# A minibinder against a Vibrio HTH-like domain-containing protein

Target: MEICSNEKCGKAFKVFVSGAGFVGGEELEDIDCPYCKQTVRRERTSGTYLESKLDVHKVLNDSSSIQDFAEVLRAMYQDAPRGEQVLMIHLFGIKFGEIIRTKNISISTLVNEARMSTNYVTELSKGIGLAKYVQLKERT

Starting binder: SEEERRFNALLEDLLNKDAGKDFYATLKALSPGEREEYIRYLREFFEPAGFRMFMIVWETMRARQ

Structure prediction before any mutation:
Amino acid sequence: MEICSNEKCGKAFKVFVSGAGFVGGEELEDIDCPYCKQTVRRERTSGTYLESKLDVHKVLNDSSSIQDFAEVLRAMYQDAPRGEQVLMIHLFGIKFGEIIRTKNISISTLVNEARMSTNYVTELSKGIGLAKYVQLKERT
Amino acid sequence: SEEERRFNALLEDLLNKDAGKDFYATLKALSPGEREEYIRYLREFFEPAGFRMFMIVWETMRARQ
Repeated sequence: MEICSNEKCGKAFKVFVSGAGFVGGEELEDIDCPYCKQTVRRERTSGTYLESKLDVHKVLNDSSSIQDFAEVLRAMYQDAPRGEQVLMIHLFGIKFGEIIRTKNISISTLVNEARMSTNYVTELSKGIGLAKYVQLKERT
Repeated sequence: SEEERRFNALLEDLLNKDAGKDFYATLKALSPGEREEYIRYLREFFEPAGFRMFMIVWETMRARQ
């Protein structure tokens, strides 16, 4: 998970390498933010970097990795309207608190993997603590 | 009914635990507009019983102040 260096953006995104190992060796390739299009850094590879936006709709379940949870947490956080970031962290904790607890996922590690300030560990913990009192709506 | 007893037990637990105090403190610290949005998300995403429970906690703890 990469953070855009553009101060007016600052969004996190994912980077993959495609086609690595071609004959002809490595070249310096740009890694561009998929949100603001600014070049974040350049890295040598024999392939091409593929940048993708975070997927806020990614399905999270018992087989999901901590990186999968961190992707959704970060997506909800960075997509939040101004003044609603804490709300989105709480909503994430309420929605996924049972799974997070059952899988014994470290809250501090999850917040760090999401590239979020350690100040949000307490807020995520609050959301997780509420999870047992509520159930999500089922689609009808 | 059993459903009512379960609801009342969870409500009582929430009112007396840190989770409920933290929830109240969160809503209290929000501006009126931010609070309305928080409550709207709770109503939109959670079953009516859970939403009702959160609203009872908010109103009860507010009245205690």

The site comprised two helical stretches of the target, L87 to I94 and K126 to Y133, plus loop residues E84 and V134 to K137. Binder helix 1 lay against Y133, helix 2 against H90, K126 and L130, helix 3 along E84 to L91, and helix 4 against L130, Y133 and V134. Below, residues numbered up to 65 are the binder's, and higher numbers are the target's.

All structures and binding effects were computed rather than measured. Each mutant was compared with the parent, the best design up to that point, and its swaps were carried forward only where stated.

## A19→L and F46→W

When A19→L and F46→W were introduced, the predicted complex was weaker. L19 in helix 2 gained packing on target K126, G129, L130 and Y133, but loop residue W46 lost L91, as did F45, and F54 lost L130 and V134. The bulky tryptophan may have displaced its neighbours.

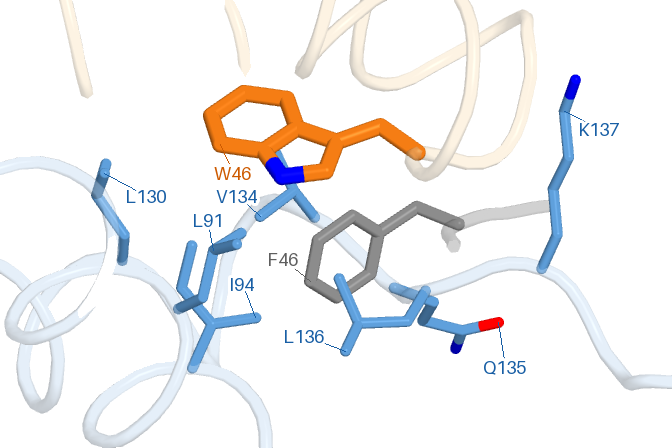
F46→W near target L91, I94 and V134, with the old side chain gray, the new one orange and target residues blue. These views use one predicted model apiece and draw its polar contacts as dashes; the text counts only contacts that most of the models share.

## K17→R, D22→M and F45→M

With K17→R, D22→M and F45→M in place, modelled binding roughly matched the parent's. R17 still grazed target Y133, and M22 still met K126. M45, ending helix 3, traded L91 for K95 and L136 but kept its backbone hydrogen bond to K137, which needs no particular side chain.

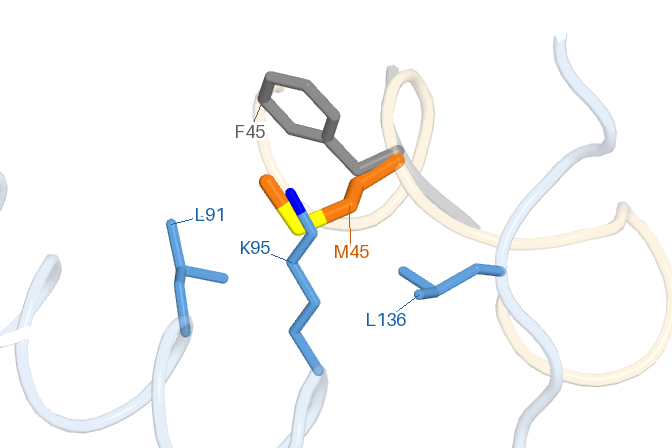
F45→M beside target L91, K95 and L136.

## L14→M, E37→V and Y38→F

Against the target, L14→M, E37→V and Y38→F made for a far worse predicted binder. No reliable pose emerged. In the parent, L14 touched target Y133, E37 sat by E84, and Y38 hydrogen-bonded to H90. Losing the Y38 hydroxyl was one possible cause.

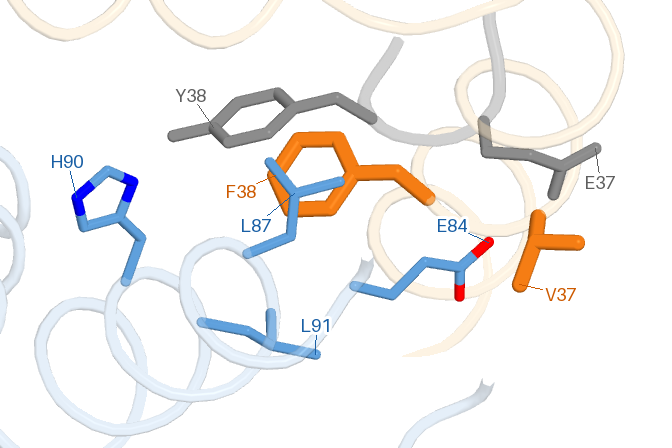
Y38→F and E37→V near target E84, L87 and H90.

## D22→E and F46→Y

The predicted affinity of the D22→E, F46→Y mutant sank below the parent's. E22 kept target K126, while Y46 kept I94, V134 and L136 but lost L91. An added hydroxyl may have suited this hydrophobic patch poorly.

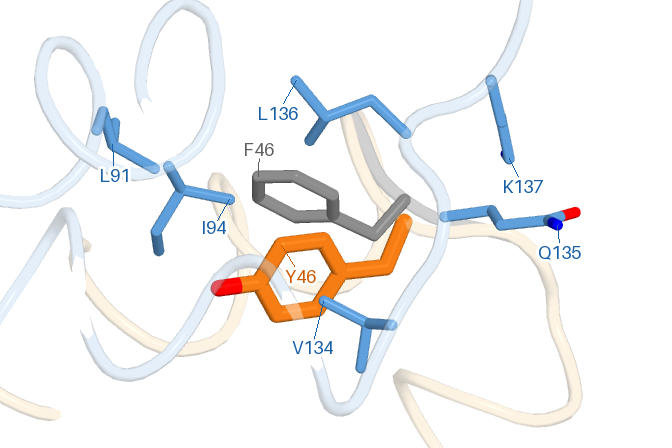
F46→Y among target L91, I94, V134 and L136.

## F46→Y and G50→H

F46→Y with G50→H was predicted to be highly detrimental to binding. The binder could not be placed with confidence. G50 in helix 4 had skimmed target Y133 and V134, perhaps leaving no room for a ring.

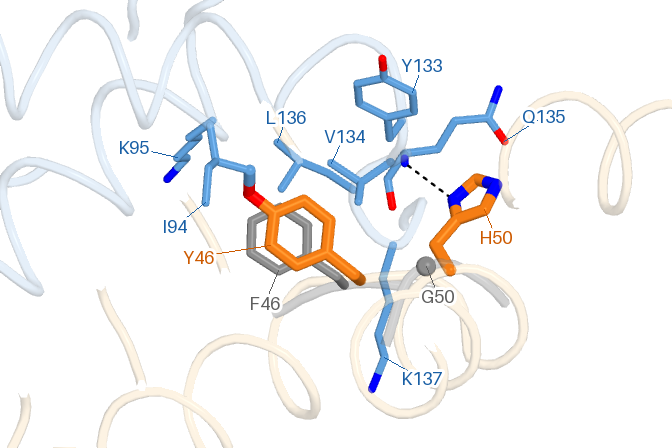
F46→Y and G50→H near target I94, Y133 and V134.

## F23→V, E34→L and F45→V

The computed outcome of F23→V, E34→L and F45→V was a greatly destabilized complex, with no dependable pose. F23 had rested on target L130 and F45 on L91, while E34 hardly reached G83. Shortening F23 may have removed hydrophobic support from helix 2.

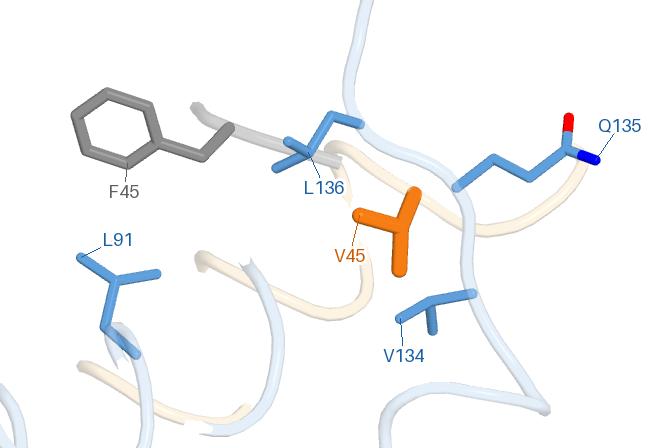
F45→V, overlaid on the parent's pose, near target L91 and L136.

## D13→S and D22→L

When D13→S and D22→L were introduced, the modelled complex was far weaker and its geometry uncertain. D13 had formed a salt bridge with target K132 and a hydrogen bond with Y133, and D22 had met K126. Removing two negative charges near lysines plausibly cost attraction.

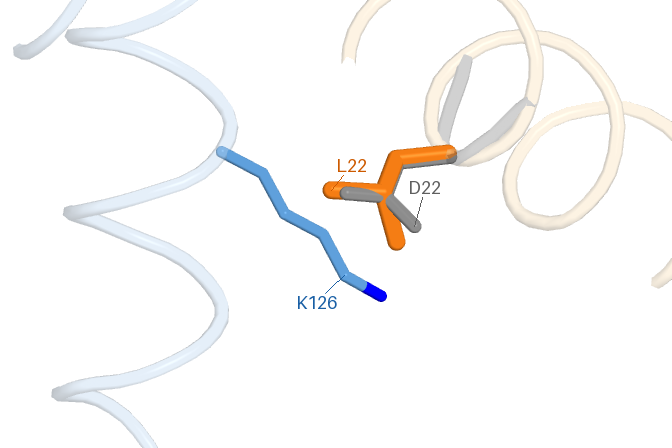
D22→L, overlaid on the parent's pose, beside target K126.

## D22→Y and M53→Y

With D22→Y and M53→Y in place, predicted binding was far weaker than the parent's. No convincing pose remained. D22 had lain against target K126 and the flexible M53 against Y133, where rigid rings may not have fitted.

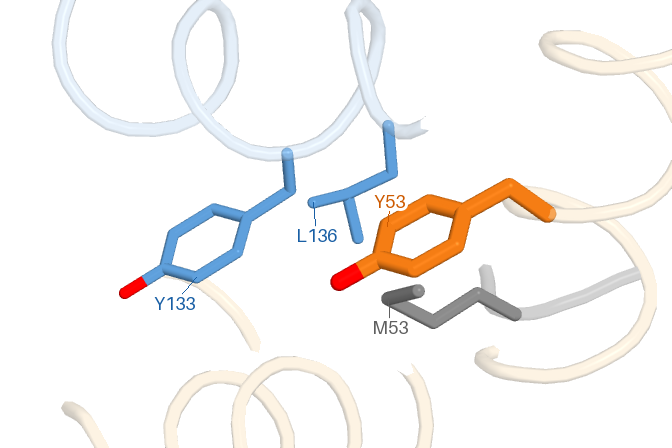
M53→Y near target Y133 and L136.

## E37→N and F45→Y

E37→N and F45→Y made for a better predicted binder, which became the parent. E37 had put a negative charge beside target E84, whereas neutral N37 hydrogen-bonded to it. Y45 lost L91 but kept the backbone bond to K137. Relieved repulsion seemed the likelier explanation, though neither swap was tested alone.

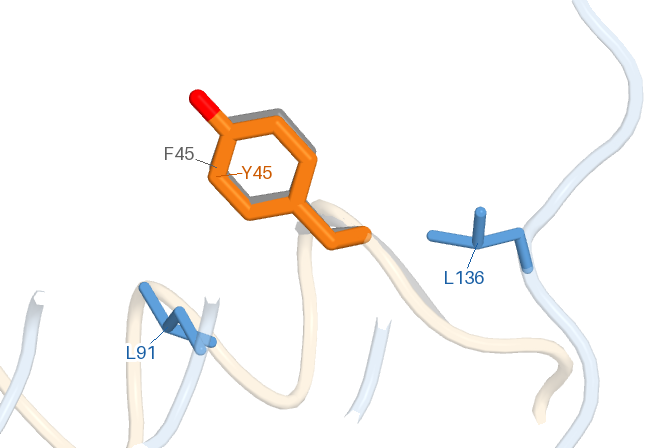
F45→Y beside target L91 and L136.

## T26→L and M53→F

The computed affinity of the T26→L, M53→F mutant fell far below the parent's. Its placement was unresolved. T26 had contacted target H90 and M53 had contacted Y133, so either bulkier replacement could have crowded the interface.

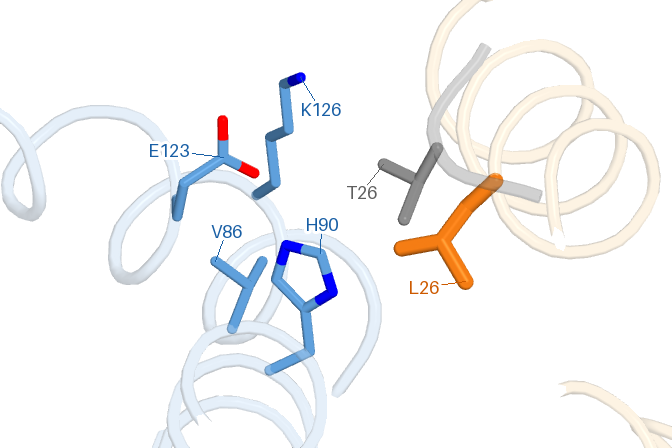
T26→L near target H90 and K126.

## D13→I, E47→D and F54→V

D13→I, E47→D and F54→V were predicted to harm binding severely, leaving no trustworthy pose. Isoleucine could not reproduce D13's polar bonds, aspartate shortened a side chain that had lain along target Q135 and K137, and valine offered less reach toward L130 and V134. Any of these could have contributed.

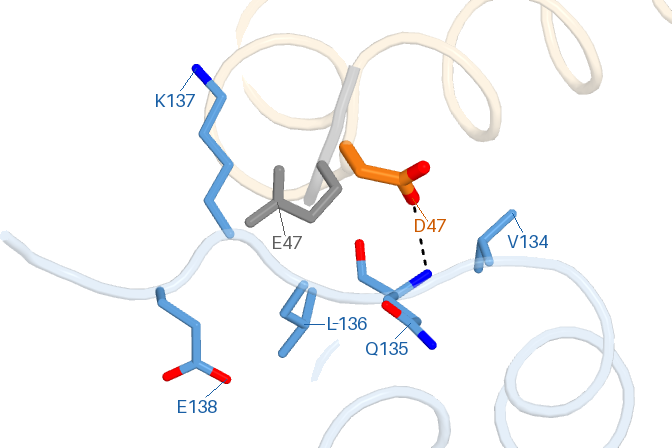
E47→D beside target Q135 and K137.

## T26→L, E47→Q and G50→W

The modelled outcome of T26→L, E47→Q and G50→W was a much less stable complex, with no settled pose. Glutamine could in principle keep E47's backbone bond to target Q135, so crowding by L26 at H90, or W50 at Y133 and V134, seemed more likely.

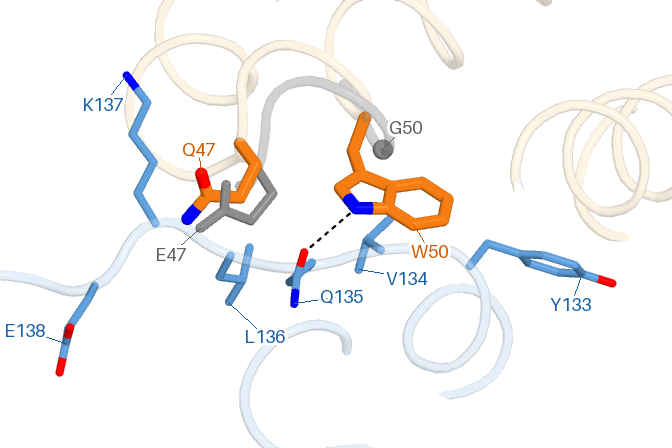
E47→Q and G50→W along target Y133 to E138.

## K17→S, Y45→A and F46→L

When K17→S, Y45→A and F46→L were introduced, the predicted complex was tighter, and this mutant became the parent. S17 only brushed target Y133, A45 retained the K137 backbone bond, and L46 kept V134 while giving up I94 and L136. Binder Y41 gained a hydrogen bond to E84. Smaller side chains may have let helix 3 and its loop settle better.

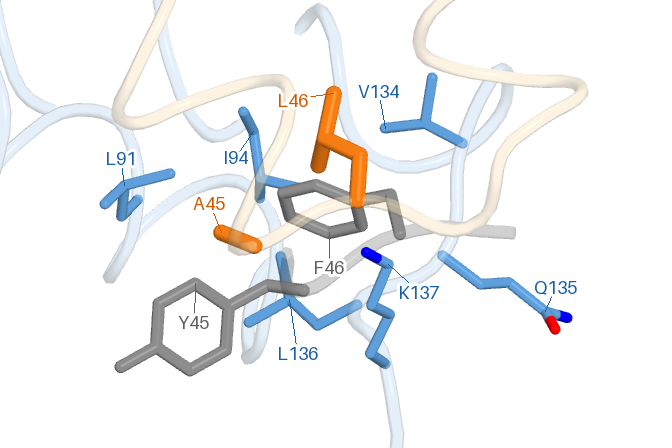
F46→L and Y45→A near target L91, V134 and K137.

## Y41→V and L46→A

With Y41→V and L46→A in place, computed binding was stronger than the parent's, and both swaps were kept. V41 held target L87 but lost E84 and M88, and A46 only skimmed V134 to K137. Elsewhere, R40 gained a salt bridge to E84, E44 a backbone hydrogen bond to K137, and A45 contact with L91. Trimming bulk apparently let neighbouring residues engage.

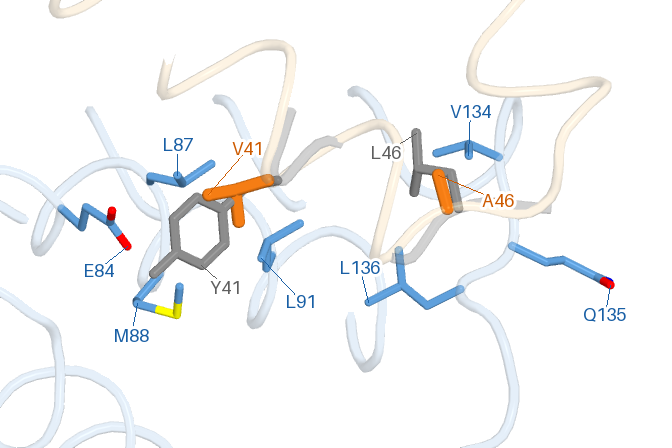
Y41→V and L46→A near target E84, L87 and V134.

## D13→S, A46→L and F54→L

D13→S, A46→L and F54→L made for an essentially unchanged predicted binder. S13 still hydrogen-bonded to target Y133 but lost the K132 salt bridge, L54 kept only V134, and M53 lost Y133. New packing by L46 on I94, V134 and L136 may have compensated.

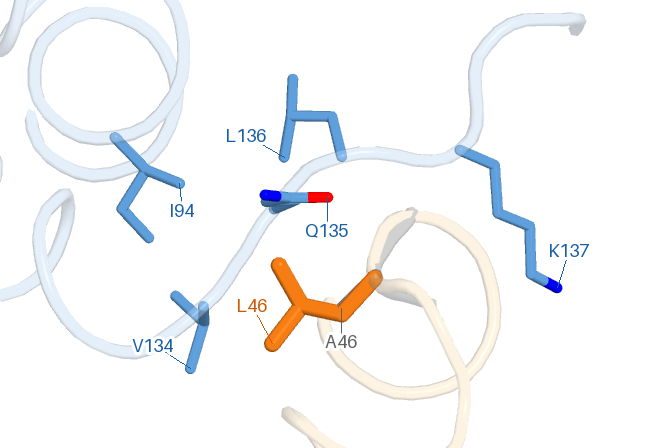
A46→L among target I94, V134 and L136.

## D13→M and F54→R

The expected affinity of the D13→M, F54→R mutant dropped far below the parent's. No credible pose was found. Methionine could not pair with target K132, and arginine brought a charge to where F54 had covered hydrophobic L130 and V134, probably a costly burial.

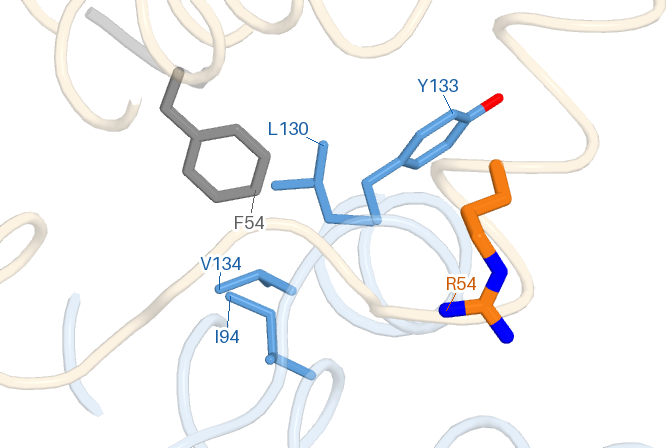
F54→R, overlaid on the parent's pose, near target L130 and V134.

## L42→F, P48→D and F54→E

L42→F, P48→D and F54→E were predicted to be strongly detrimental to binding. F42 gained packing on target L87, L91, I94 and V134, and position 48 still made no lasting contact. E54, however, lost L130 and V134, again suggesting that charge was unwelcome there.

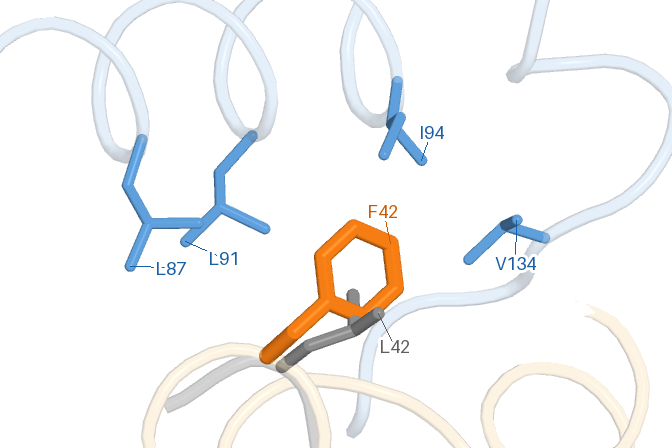
L42→F among target L87, L91, I94 and V134.

## A45→V and A46→L

A45→V with A46→L left the complex's computed stability about unchanged. V45 kept target L91 and the K137 backbone bond, and L46 met V134, but R40 lost its salt bridge to E84, possibly cancelling any gain.

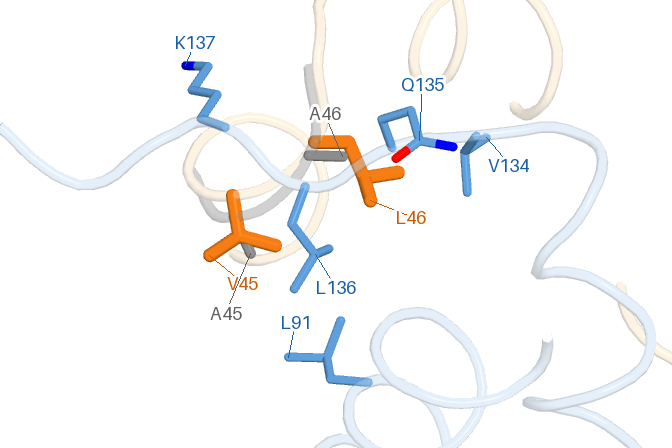
A45→V and A46→L near target L91, V134 and K137.

## The final design

The best design was the Y41→V, L46→A mutant, predicted to bind far better than the start. Its net swaps were K17→S, E37→N, Y41→V, F45→A and F46→A.

Final binder: SEEERRFNALLEDLLNSDAGKDFYATLKALSPGERENYIRVLREAAEPAGFRMFMIVWETMRARQ

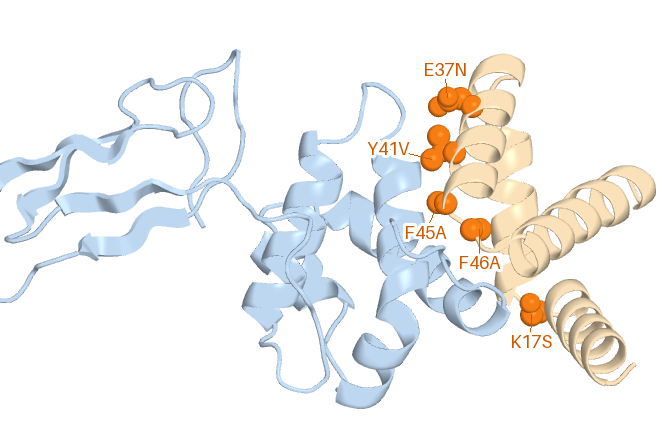
The final complex, with the target pale blue, the binder pale orange and side chains differing from the start as orange spheres.

## What this target wants from a binder

The predictions favored a hydrophobic centre: binder L10, L14 and M53 on target Y133, F23 and F54 on L130, and Y38 and V41 on L87. Polar bonds surrounded it, from D13 to K132 and Y133, from Y38 to H90, and from neutral N37 and positive R40 to E84. The backbones of positions 45 and 47 paired with target K137 and Q135, and the best designs had modest side chains at 41, 45 and 46.

Serine at 13 and leucine at 54 were tolerated in one combination. The predictions disfavored mutants with charge at 54, nonpolar residues at 13, large rings at 46 or 50, aromatics at 53 or leucine at 26, and suggested keeping acids away from target E84. Because every mutant combined swaps, these preferences remain inferences.